Target, bacterial 2-iminobutanoate/2-iminopropanoate deaminase: MSNKPRAILTGNAPAPAGHYSQATRSGSNLYISGQLPIRTDKVPLPDREFETQARQAIANMLAILEAAGGKAEDLCRVTAYIVGVENWPEFNRIYSDMLGGAKPARTVVPVPELHYGHLVEIDAIAAIPDQD

Starting minibinder: SIRGRMEKYSKITIYRRGDDDPDAELILVGDPDKAYRDMIREVRKFYEADPETSRVDFWDKNNRRVDTIDVRELLREAQ

The predicted pose of the binder on its target:
């Protein structure tokens, strides 16, 4: 089996808008690109509140993971970027709700701003058993 | 035609000429017409970025390869 990276693409998450893939897979390792809180159908979110955005960004990441054959329990690493450190407690509640029992290694990084005024971006690495 | 068989496929893999390992997997979702449009859009992007993009394999839900087509032929059919 080759460890050559291959792109992973699914219509269950927002299509890439640039020179990147939704994820790449090399052997058992899946590397998920940073997910912004954009709906797959590109219809605007119902509001721009932090909770709405956090849920959408995490949902996009999980959709890519699922398309690649993974589950939240397969997550090894999550990095989340949030605008406003005061949103950290709310991020924690939403994150734990959506990941359930999964507890990957994690970093949460407060940042001054994200593209287009988004409040959350999240990326991840997972280990998914190779079926080849 | 590939368009008429879309409901049978769960994913495609995209290859460069001479390679047995794919450059990409596209997991097909939604109704057959959406899956077809998504496939054509992504295959065209790969081909336009790298003209050595040569072959698409089609896989069923049991992970068996069930069809294959030349990229240029696939894109020609979509016109």

All structures and binding effects here were computed, not measured.

## Candidate 1

Should A24R/L26K be made, the prediction was that target recognition would deteriorate sharply. On the binder's second strand, Ala24 had grazed target Arg6 and Ala7, and Leu26 had rested against target Leu9. The variant had no reliable docking position. A charge beside hydrophobic Leu9 was a plausible cause, but neither mutation was tested alone.

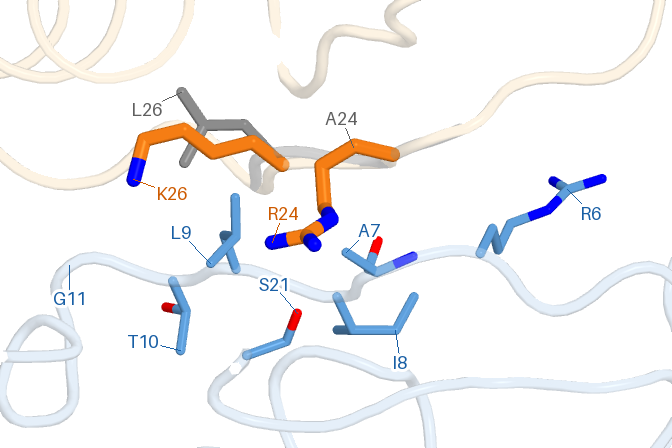
A24R/L26K overlaid on the earlier pose near target Arg6, Ala7 and Leu9, with old side chains gray, new ones orange and target residues blue. Only one of the repeated predictions is pictured each time, with dashes for its possible hydrogen bonds; only those that persist from model to model count as bonds in the text.

## Candidate 2

Benchmarked against the baseline, still the starting design, D21F/L26Q ranked far lower for predicted binding. Binder loop residue Asp21 had hydrogen-bonded to target Ser2, which a phenylalanine side chain cannot do. No convincing complex emerged. A second polar replacement for binder Leu26 suggested, without isolating the effect, that target Leu9 needed a nonpolar partner.

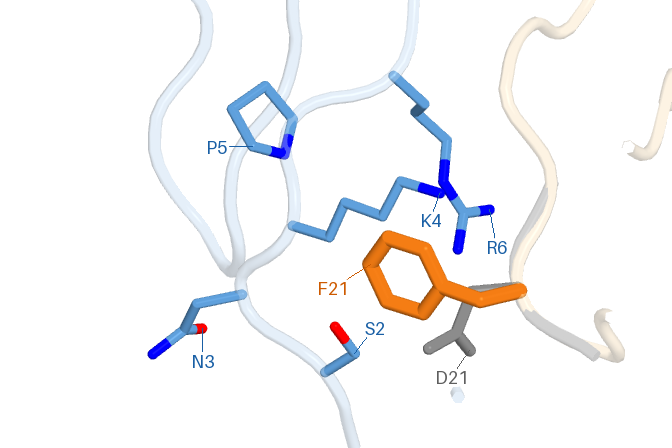
D21F superimposed on the earlier pose, near target Ser2, Lys4 and Arg6.

## Candidate 3

With D21Q/V29P/K45M in place, the binder underperformed the baseline in predicted binding. Its Asp21 had bonded to target Ser2 and its loop residue Val29 had touched target Gly11 and Asn12, while its helical Lys45 had no steady partner. The variant's placement was too uncertain to explain the loss.

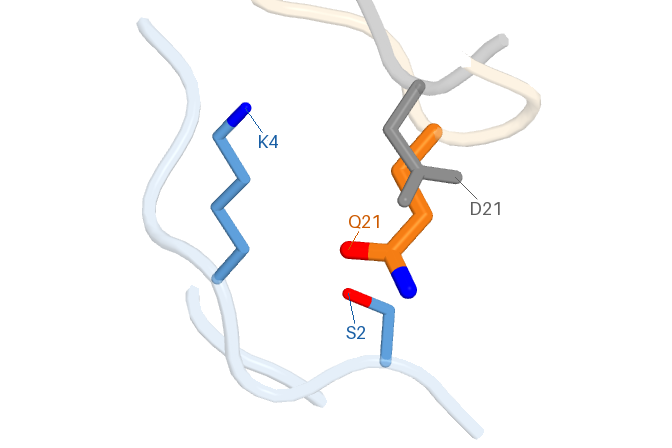
D21Q beside target Ser2 and Lys4.

## Candidate 4

I27F, compared with the baseline, was predicted to enhance affinity. Binder strand residue Ile27 had made a backbone hydrogen bond to target Leu9 and contacted target Ala67. Phenylalanine kept both and also reached target Ile8 and Ala68, so the larger ring probably covered this hydrophobic patch better. Binder Lys34 also gained a hydrogen bond to the backbone of target Gly11. I27F was carried forward.

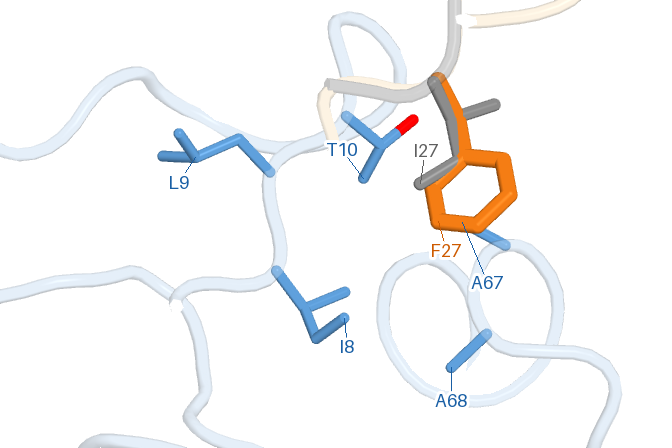
I27F with target Ile8, Leu9, Ala67 and Ala68.

## Candidate 5

Relative to the baseline, D23Q made the modelled interaction neither appreciably stronger nor weaker. This binder strand position kept its backbone bond to target Ala7 but lost its salt bridge to target Lys4. Hydrogen bonds from binder Asp21 to target Lys4 and binder Lys34 to target Gly11 also disappeared. These contacts seemed dispensable here, but the baseline stood.

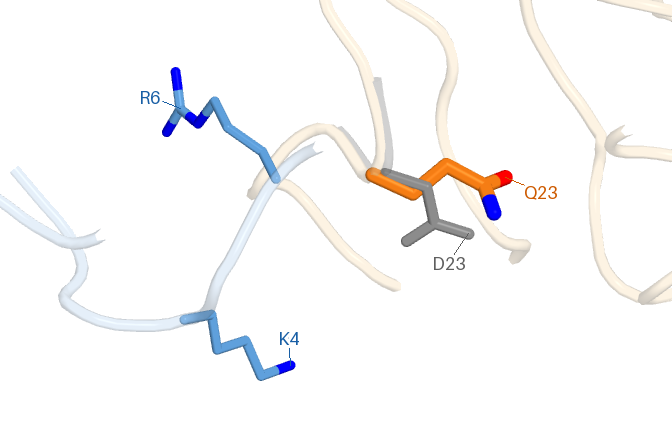
D23Q near target Lys4 and Arg6.

## Candidate 6

As for L26M/E42F, the binder was expected to hold the target more loosely than the baseline. Both positions, on its second strand and second helix, still touched target Leu9, but binder Phe46 no longer did. The new side chains may have disturbed the fit around that leucine despite adding hydrophobic surface.

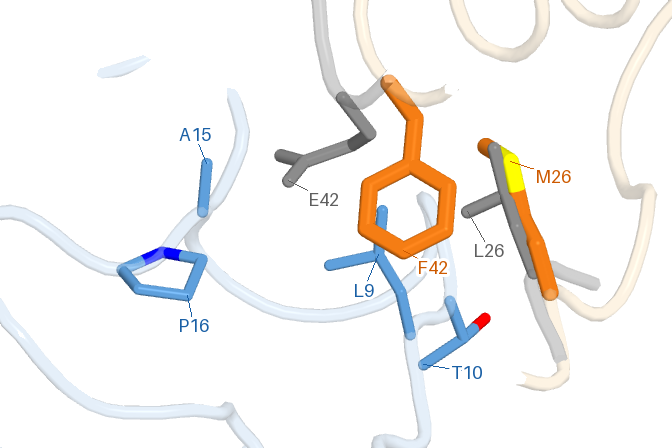
L26M/E42F with target Leu9, Thr10, Ala15 and Pro16.

## Candidate 7

Should E25Y be introduced, recognition was predicted to fall far below the baseline. Binder Glu25 had paired its backbone with target Ala7 and Leu9, lain against target Arg6 and Ile8, and formed a salt bridge with that arginine. The tyrosine variant could not be placed reliably, plausibly because it lacked the complementary negative charge.

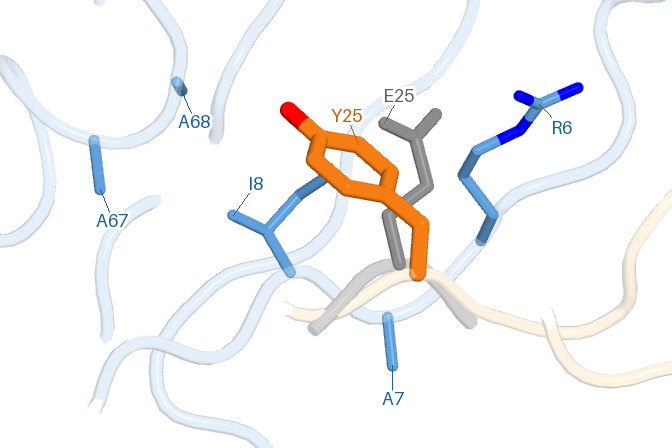
E25Y overlaid on the earlier pose, beside target Arg6, Ala7 and Ile8.

## Candidate 8

Benchmarked against the baseline, G4D/F27I/V29S ranked lower for computed binding. In the binder, Ile27 no longer reached target Ile8 or Ala68, Ser29 let go of target Gly11 and Asn12, and Lys34 lost its bond to target Gly11. Binder position 4, on the first helix, had no steady contact either way. Lost packing probably outweighed a new hydrogen bond from binder Asn63 to the backbone of target Gln131.

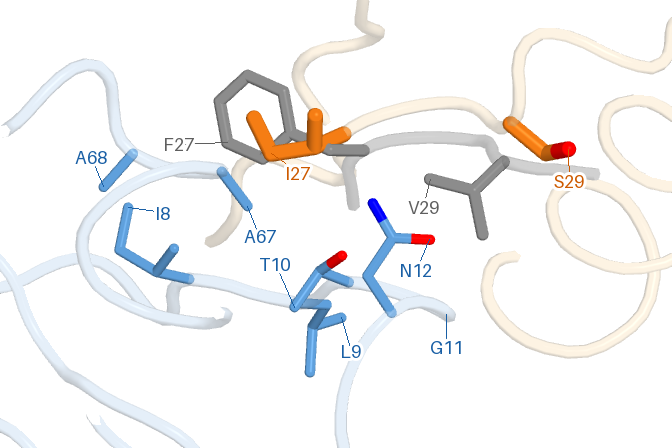
F27I/V29S with target Ile8, Gly11, Asn12, Ala67 and Ala68.

## Candidate 9

With P22L in place, the binder fell short of the baseline in predicted affinity. Leucine, like proline, leaned on target Arg6. However, binder Asp19 lost its salt bridge to target Lys4, and binder Asp21 its hydrogen bonds to target Ser2 and Lys4. Proline's rigidity may have held this loop in position.

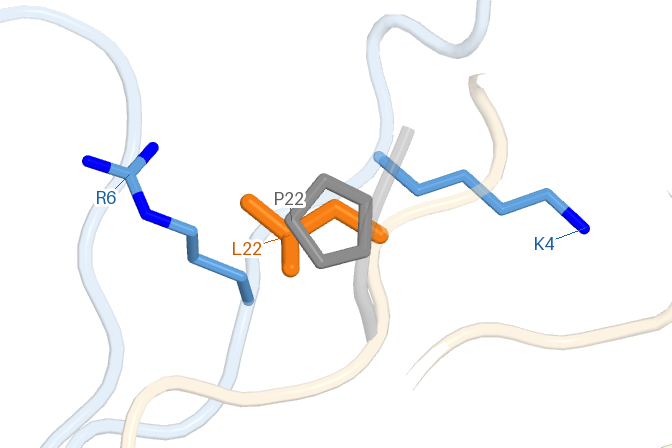
P22L near target Lys4 and Arg6.

## Candidate 10

D38K, compared with the baseline, was predicted to reduce affinity greatly. Asp38, on the binder's second helix, had sat near the like charge of target Asp41. Lysine formed no salt bridge there and only brushed target Gly11, while binder Lys34 lost its bond to that glycine. Candidate 5 had tolerated losing the same bond, so the contacts left this large drop unexplained.

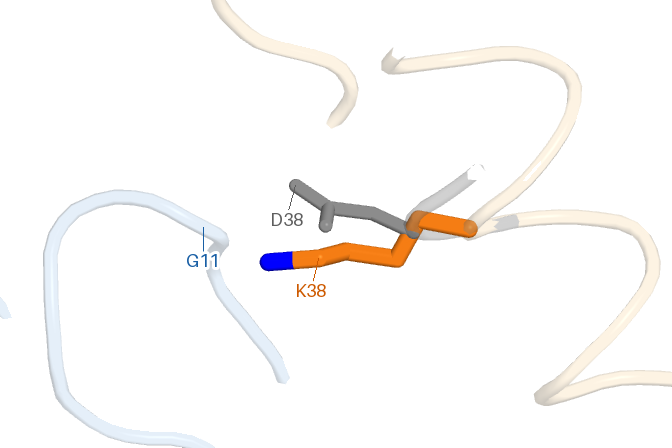
D38K beside target Gly11.

## Candidate 11

Relative to the baseline, V29A/Y36W made the predicted interaction stronger. Binder Ala29 retained valine's contacts with target Gly11 and Asn12, while binder helix position 36 had no steady contact before or after. Binder Phe27 gained packing against target Thr10 and a backbone bond to target Gly11. The smaller alanine may have let the strands pair further, though tryptophan could have acted through the fold. Both mutations were kept.

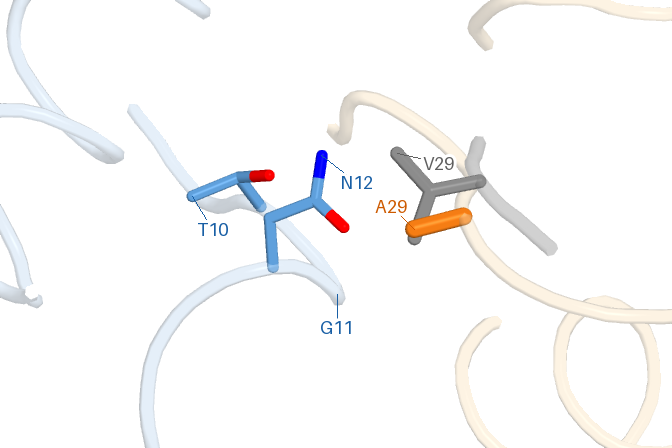
V29A with target Thr10, Gly11 and Asn12.

## Candidate 12

For F27I/D31S, the prediction was looser binding than the baseline. Binder Ile27 gave up the ring's contacts with target Ile8, Thr10 and Ala68, plus the backbone bond to target Gly11. Binder loop position 31 remained without a steady partner. The missing ring was the likelier cause, and renewed contact between binder Glu42 and target Leu9 did not compensate.

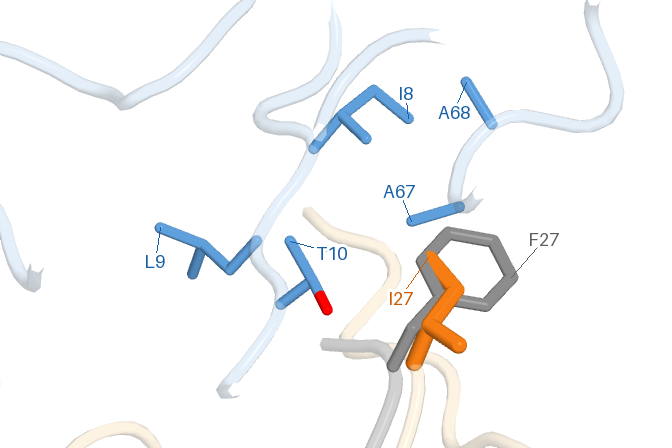
F27I with target Ile8, Thr10, Ala67 and Ala68.

## Candidate 13

Should D23Q/M39V/K45S be made, recognition was expected to improve on the baseline. Binder Gln23 again kept the backbone bond to target Ala7 without the salt bridge to target Lys4. On the binder's second helix, position 39 had no steady contact either way, and Ser45 dropped lysine's faint touch on target Pro16.

Binder Leu26 gained contact with target Thr10, and binder Glu42 with target Leu9. Meanwhile, binder Phe27 left target Ala68, and binder Asp21 lost its backbone bond to target Lys4. Since D23Q alone had been neutral earlier, the helix mutations may have helped indirectly, although neither was isolated. All three entered the baseline.

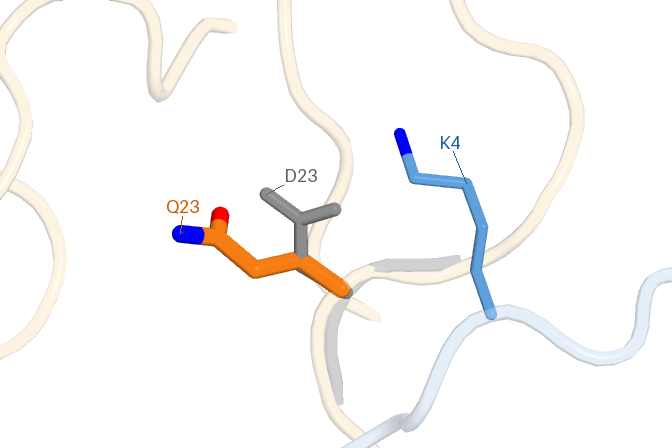
D23Q beside target Lys4.

## Candidate 14

Benchmarked against the baseline, D19Y/E25N/R41E ranked far lower for predicted binding. In the binder, loop residue Asp19 had skimmed target Lys4, Glu25 had paired with target Arg6, and helical Arg41 had rested on target Ala15. No dependable pose remained. Losing the Glu25 charge echoed candidate 7, but the other mutations may have contributed.

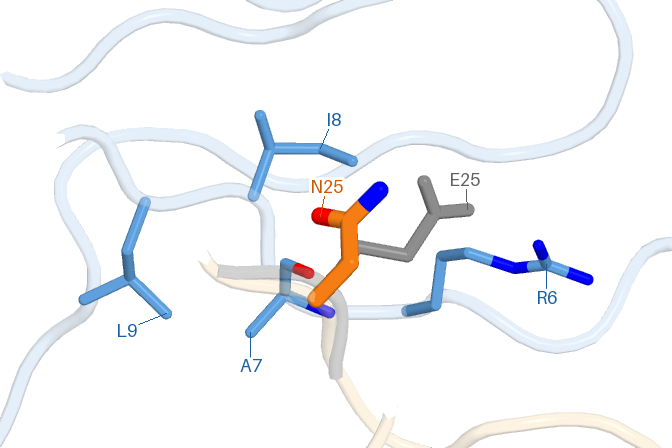
E25N superimposed on the earlier pose, near target Arg6 through Leu9.

## Candidate 15

With D21E/K34P in place, the binder greatly underperformed the baseline in modelled binding. Its Glu21 still touched target Ser2 but traded that hydrogen bond for a salt bridge to target Arg6. Its Pro34 lost lysine's bond to target Gly11 and its packing and salt bridge with target Asp41. Binder Ala29 also parted from target Asn12. Proline may have distorted the second helix, though it was not tested alone.

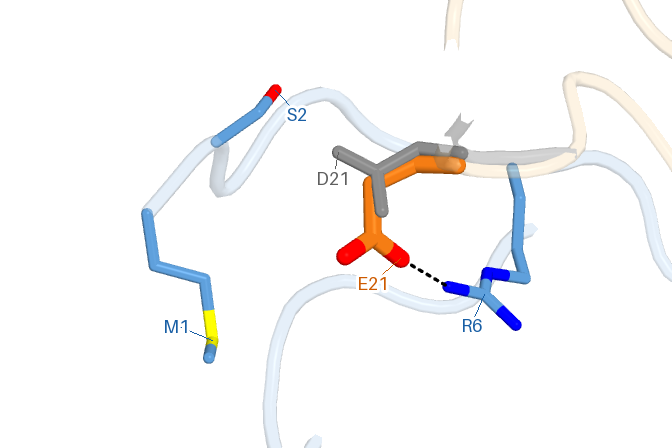
D21E with target Met1, Ser2 and Arg6.

## Candidate 16

Q23D/F27I, compared with the baseline, was predicted to reduce affinity. Binder Asp23 restored the salt bridge to target Lys4, while binder Ile27 kept both backbone bonds but lost target Ile8 and Thr10. Smaller contacts shifted both ways, with binder Lys34, for example, moving its packing from target Asp41 to Gly11. Given candidates 4 and 5, removing the ring was the probable cause.

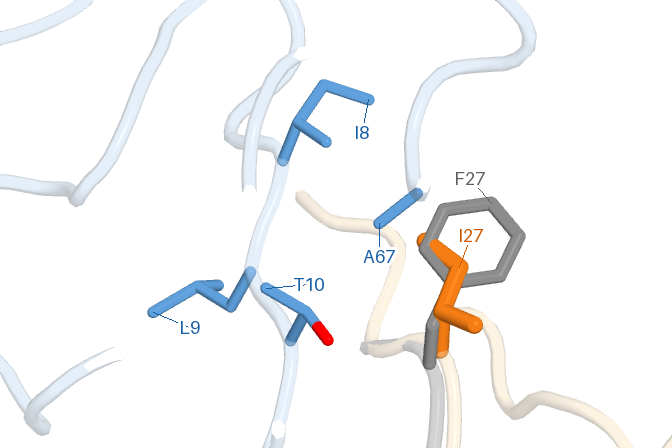
F27I with target Ile8, Leu9, Thr10 and Ala67.

## Resulting design

Candidate 13 was the best overall, with predicted binding far better than the start. It carried D23Q/I27F/V29A/Y36W/M39V/K45S.

Final sequence: SIRGRMEKYSKITIYRRGDDDPQAELFLAGDPDKAWRDVIREVRSFYEADPETSRVDFWDKNNRRVDTIDVRELLREAQ

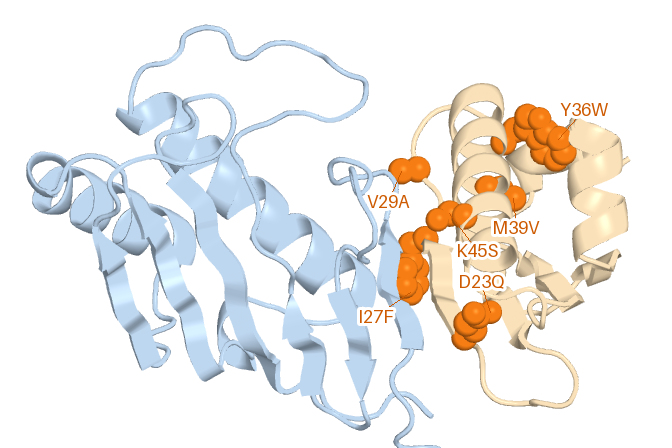
The whole final complex, with the target pale blue, the binder pale orange and side chains differing from the start as orange spheres.

## What the predictions favored

The predictions favored a binder strand whose positions 23, 25 and 27 paired with the backbone of target Ala7, Leu9 and Gly11. The clearest side-chain preferences were aromatic Phe27 over target Ile8 and Ala67, acidic Glu25 facing target Arg6, and rigid Pro22 in the preceding binder loop. Binder position 23 accepted aspartate or glutamine.

Combined mutations gave less direct support for binder Leu26 on target Leu9, alongside binder Glu42 and Phe46. They also pointed to a small binder Ala29 beside target Gly11 and Asn12, and a positive binder Lys34 reaching target Gly11 and Asp41.

Binder changes to avoid were neutralizing Glu25, shrinking Phe27 to isoleucine, replacing Pro22 with leucine and reversing the charge of Asp38. Polar residues at 26, the L26M/E42F pair and proline at 29 or 34 also looked unfavorable, though none of those mutations was tested singly.